# Editing a minibinder against a nuclear transport factor 2 family protein

Our target is a bacterial nuclear transport factor 2 family protein.

Target sequence: MSKIEDDAACRDLAIRALRALDERDYDHVAASFDSDGIWERGGVELTGPAAVKGALEKRPPDLETRHITSNMTVDFTSNDLATVRYNLLAYAQTATQAYHLHAIFDATDQVLRDGECWRFSRRSVVASFATLG

Starting binder sequence: MSEKEKNYLKNLLRFSILDVKKAEEEFEKFLEKNPEIPEEEIEELKEIFGKFFEYLKKKLKEGDVEYPTDEKEEVLKEMIKELEKI

Predicted starting complex, target first:
């Protein structure tokens, strides 16, 4: 597999997992993680596809989201390990609130090759907040 | 405490739902940057924010979402009311 094809696959992994999240295809999202893969949110780690799926199933049924990626880069540390970084714009809608920009995250996905595909070894976000000075 | 400082802290409480780790860091920075706030008010702030941070971390460990829920909005409203009394 060429470096260009591997670059595209790493980007595709991140993007398709976010599309699956917005479509509530939590089996797809969970399967995107390695068996020891970590989903870190607010400093709290969930480990493995079952834990990821369990958390996603708690999303409110009236929550609709659209996750938009921008400024995406892929940096390889080996033929089998890469880091995908991007800005993540999370739009949300609920039963009482029309679509709005919910959060801007700095997203970091550490990804590893698993046979012919790539999986998350770690997926984490840091939300943007500005102090008033 | 000034109205500007109260508004900042209300926004930080709301933000905590998105990223409690980052919120803890920003709260400590706020205390460092505002040493003129009376000691008794600082203790009240630590109690309010500590309680909310503990609640949010517990929810995340239980696998909860990083989005608002009805429960979190109710707890947030209580924290904001307590902050407004300072």

Every structure and binding outcome here is computed rather than measured.

## Helix contacts and the neighboring loops

We begin with Lys61→Met in the binder's third helix, where the lysine rests against the target's Val44. Compared with the parent sequence, our best design so far, this edit produces about the same predicted binding, so we keep lysine. Methionine also meets Val44, which suggests that a hydrocarbon stretch is enough for this contact.

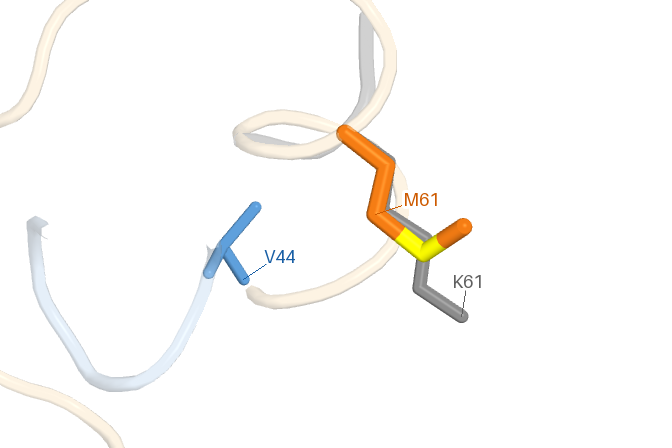
Lys61→Met beside target Val44, with the old side chain gray, the new one orange and the target blue. These views use one predicted model apiece and draw its polar contacts as dashes; the text goes by what most predictions agree on, which may be fewer bonds.

Next come Leu12→Tyr and Lys21→Met. The leucine touches target Phe129, and the lysine lies against target Gly42 and Gly43. Of the two designs, the better predicted binder is the parent sequence. The variant cannot be placed reliably on the target, and we cannot tell which edit is responsible.

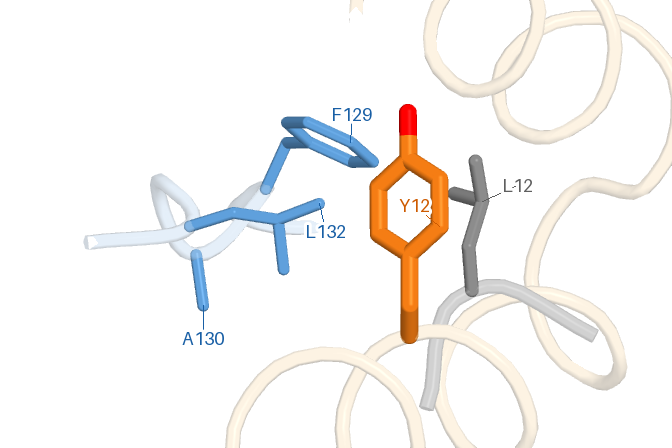
Leu12→Tyr with target Phe129, Ala130 and Leu132.

Now take Asn11→Glu, Asp19→Gln and Glu66→Pro together. Asn11 grazes target Phe129, Asp19 hydrogen-bonds to the backbone of target Ala127, and Glu66 forms a salt bridge with target Arg41. So, variant versus parent sequence: the variant is predicted to bind far more weakly. Its position is uncertain, though disturbed polar contacts or a loop stiffened by proline could contribute.

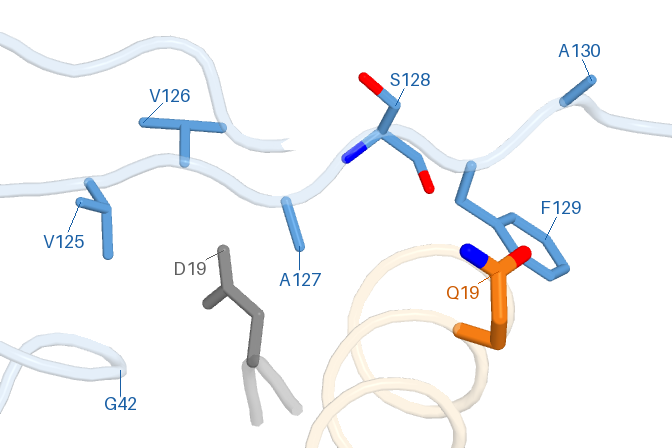
Asp19→Gln, overlaid on the parent sequence's pose, with target Gly42 and Val125 through Ala130.

The next trial combines Leu18→Phe, Glu62→Val and Val65→Glu. Leu18 sits against target His102 and Ala103, Glu62's backbone hydrogen-bonds to target Lys58, and Val65 touches target Arg59. As I read the prediction, this combination is a loss for binding. No dependable arrangement emerges, so contacts cannot tell us why.

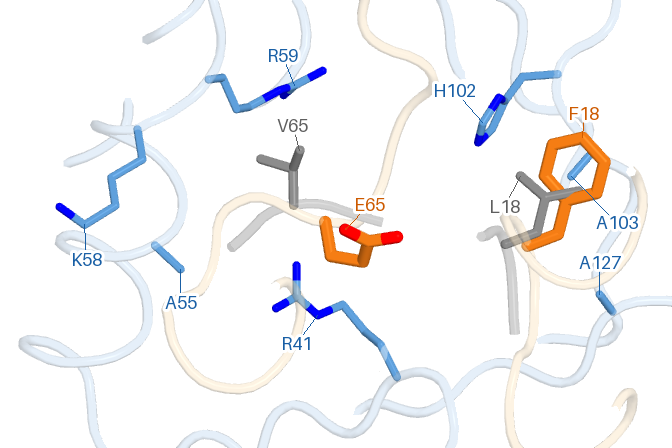
Leu18→Phe and Val65→Glu with target residues including Lys58, Arg59, His102 and Ala103.

Asp64→Glu lengthens a binder loop residue whose backbone hydrogen-bonds to target Arg41. Set against the parent sequence, predicted binding comes out equivalent, and aspartate stays. The bond survives, presumably because it does not rely on the side chain.

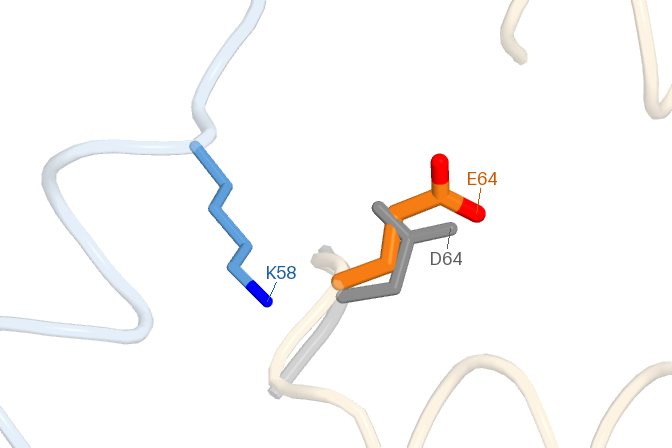
Asp64→Glu beside target Lys58.

## The first helix and the contacts around target Val44

Now consider Asn11→Glu alone, in the binder's first helix, where asparagine only brushes target Phe129. Compared with the parent sequence, it produces tighter predicted binding, and we carry it forward. Glutamate also only brushes Phe129, while binder Tyr8 loses target Leu132 and binder Tyr67 loses target Thr65. These contacts do not explain the gain. The result does point to Asp19→Gln, Glu66→Pro or both as the earlier problem.

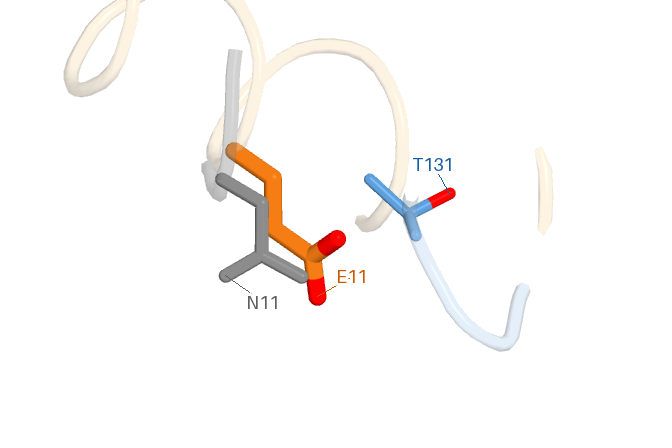
Asn11→Glu beside target Thr131.

On that background we try Leu12→His, Lys57→Ile and Glu66→Thr. Leu12 meets target Phe129, Lys57 meets target Val44, and Glu66 has its salt bridge to target Arg41 plus a backbone hydrogen bond to target His102. Of the two designs, the variant is the better predicted binder, and it becomes the parent sequence. Histidine keeps the Phe129 contact, Ile57 and Thr66 only skim their partners, and binder Lys21 gains a backbone hydrogen bond with target Gly42. The salt bridge appears dispensable, but no single edit can take the credit.

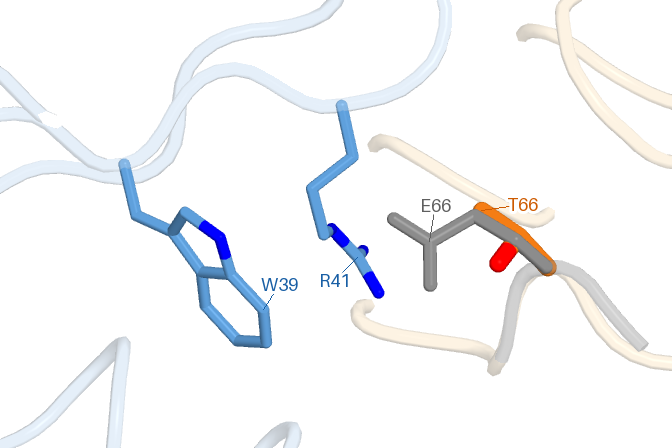
Glu66→Thr with target Trp39 and Arg41.

Next are Leu60→Trp, Lys61→Glu and Tyr67→His. The first two positions touch target Val44, with Leu60's backbone also bonding to target Arg41. Tyr67 lies against target Leu63, Thr65, Ala92 and His102. So, variant versus parent sequence: modelled binding is far weaker. The binder shifts, with tryptophan on target Gly43 and Val44, histidine on target Pro60 and Leu63, and glutamate lacking a stable partner. Binder Asp19 also loses target Ala127, suggesting that the disruption spreads across the interface.

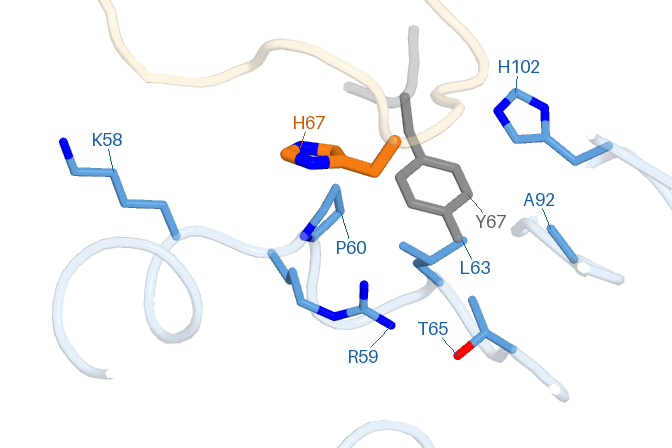
Tyr67→His with target residues including Pro60, Leu63, Thr65, Ala92 and His102.

Now we pair Asn7→Glu with His12→Leu. Asn7 has no lasting contact with the target, while His12 rests on target Phe129. The way I see it, this pair is a predicted gain for binding, and both edits go forward. Leucine sits on Phe129, Glu7 has no steady partner, and binder Lys21 trades its bond with target Gly42 for packing. Leucine may suit the nonpolar ring better, or the added charge may help; this trial cannot separate them.

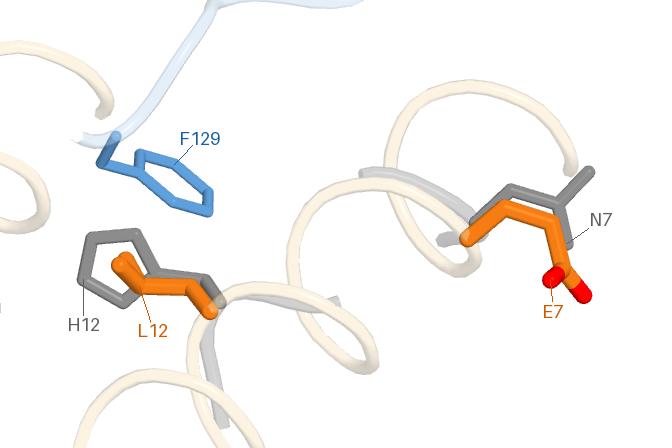
His12→Leu and Asn7→Glu with target Phe129.

Then come Asp19→Asn, Lys46→Arg and Lys51→Glu. Asp19 hydrogen-bonds to the backbone of target Ala127, and neither lysine consistently reaches the target. Against the parent sequence, the computed result is far worse. Asparagine still bonds to Ala127 and now touches target Gly42, which binder Val20 loses. Perhaps aspartate's charge matters, although the other edits could share the blame.

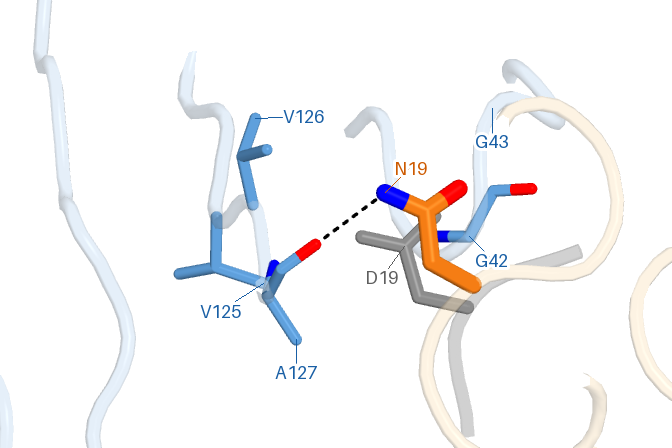
Asp19→Asn with target Gly42, Gly43 and Val125 through Ala127.

Leu60→Ile changes a third-helix residue that nestles against target Arg41 and Val44. Compared with the parent sequence, it produces much looser predicted binding. Isoleucine keeps both partners, but the adjoining binder loop rearranges its contacts: Asp64 loses its bond to target Arg41, and Val65 leaves target Lys58 and Arg59 for Trp39. Branching closer to the backbone may alter how the helix's end sits.

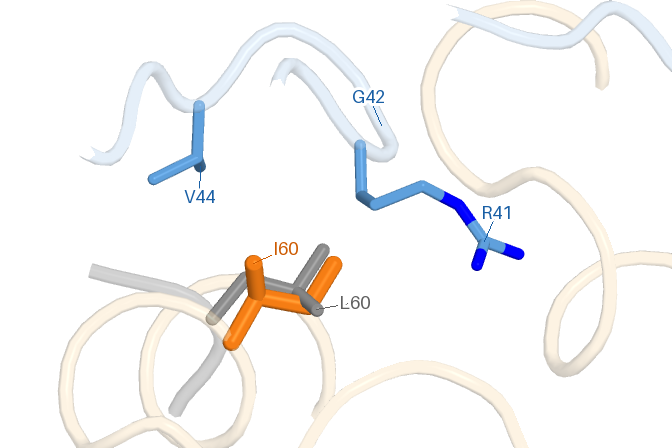
Leu60→Ile with target Arg41, Gly42 and Val44.

What about Glu11→Gln with Ile57→Lys? The old residues make only glancing contact with target Phe129 and Val44, respectively. Of the two designs, the parent sequence is expected to bind better. Yet glutamine touches target Thr131 and Leu132 and hydrogen-bonds to the latter's backbone, while lysine settles against Val44. The added contacts leave the loss unexplained, though both edits make the binder less negative, which may matter.

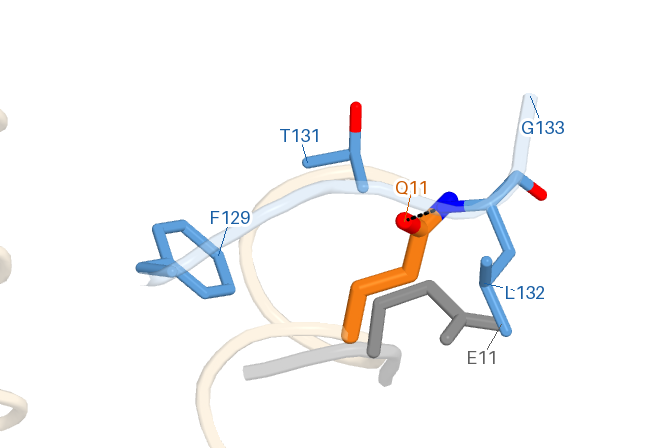
Glu11→Gln with target Phe129, Thr131, Leu132 and Gly133.

## Around target Lys58 and His102

Glu62→Asp shortens the binder residue whose backbone hydrogen-bonds to target Lys58. So, aspartate versus the parent sequence: the variant is predicted to bind more weakly. It now scarcely reaches Lys58, and losing that bond is a plausible cause.

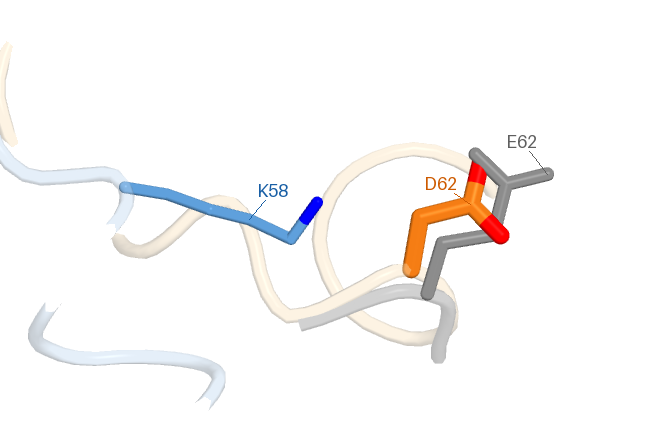
Glu62→Asp beside target Lys58.

Tyr67→Glu replaces a binder loop's aromatic ring, which currently lies against target Leu63 and His102. To my eye, the prediction is a large loss for binding. Glutamate keeps Leu63 and forms a salt bridge with target Arg59, but gives up His102, while binder Leu18 loses target Phe105 and Ala127. A charge pair apparently cannot replace the broad ring.

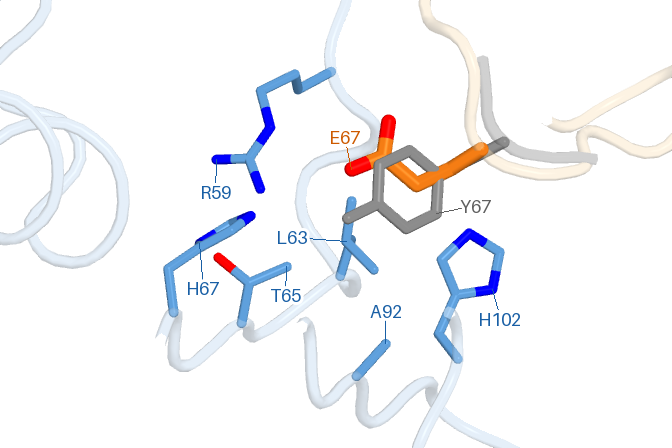
Tyr67→Glu with target residues including Arg59, Leu63 and His102.

Now take Leu18→His, Ile57→Met and Gly63→Ala. Leu18 fits against target His102, Ala103, Phe105 and Ala127. Ile57 skims target Val44, and Gly63 skims target Arg41, Ala55 and Lys58. With the parent sequence as reference, predicted binding comes out much worse. Histidine hydrogen-bonds to His102 but loses the other partners, methionine meets Val44, and alanine meets target Leu46 and Ala55. I suspect the polar ring suits that largely nonpolar patch poorly, but its effect is not isolated.

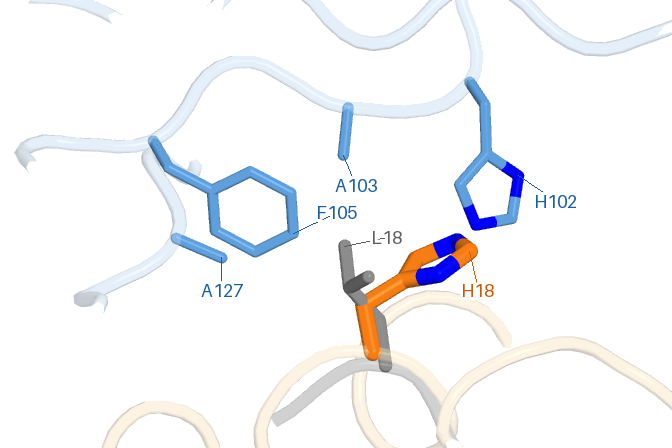
Leu18→His with target His102, Ala103, Phe105 and Ala127.

Glu62→Val, on its own, revisits the binder's backbone bond to target Lys58. Compared with the parent sequence, it produces equivalent predicted binding, so glutamate stays. Valine preserves the bond that aspartate loses, suggesting that backbone placement matters more here than charge.

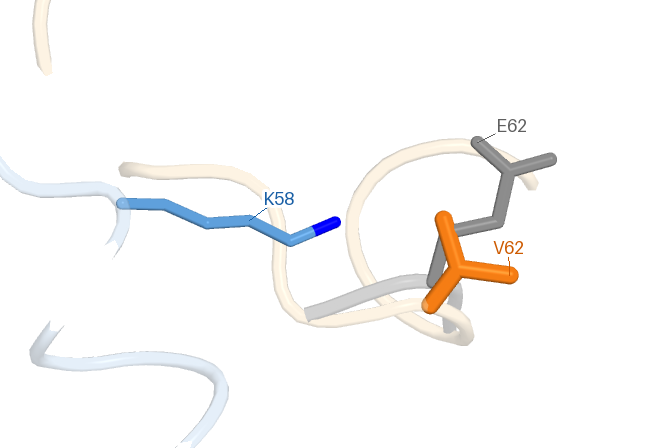
Glu62→Val beside target Lys58.

## The interface as a whole

The best design in this series carries Asn7→Glu, Asn11→Glu, Lys57→Ile and Glu66→Thr, with leucine back at position 12. It is predicted to bind far better than the start, and its interface is modelled with confidence.

Final binder sequence: MSEKEKEYLKELLRFSILDVKKAEEEFEKFLEKNPEIPEEEIEELKEIFGKFFEYLIKKLKEGDVTYPTDEKEEVLKEMIKELEKI

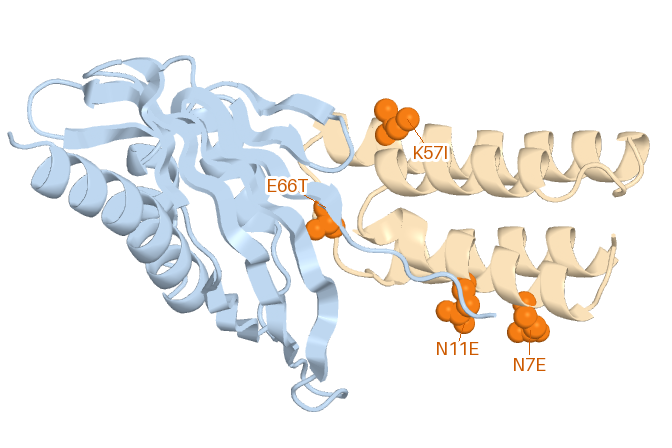
The final complex, with the target pale blue, the binder pale orange and side chains that differ from the start as orange spheres.

So what does this target want? The predictions favor nonpolar and aromatic side chains around its Phe129, supplied by binder Tyr8, Leu12 and Phe15. They favor binder Leu60 against target Arg41 and Val44, and binder Tyr67 against target Leu63 and His102. Leucine at binder position 18 and aspartate at 19 also look important, although that evidence comes from combined edits.

Elsewhere on the binder, the predictions prefer glutamate to asparagine at 11, while Glu7, Ile57 and Thr66 are supported only in combinations. They tolerate methionine at 61, valine at 62 and glutamate at 64, each of which preserves the existing contact. They argue against isoleucine at 60, aspartate at 62, and trading the tyrosine ring at 67 for glutamate's salt bridge.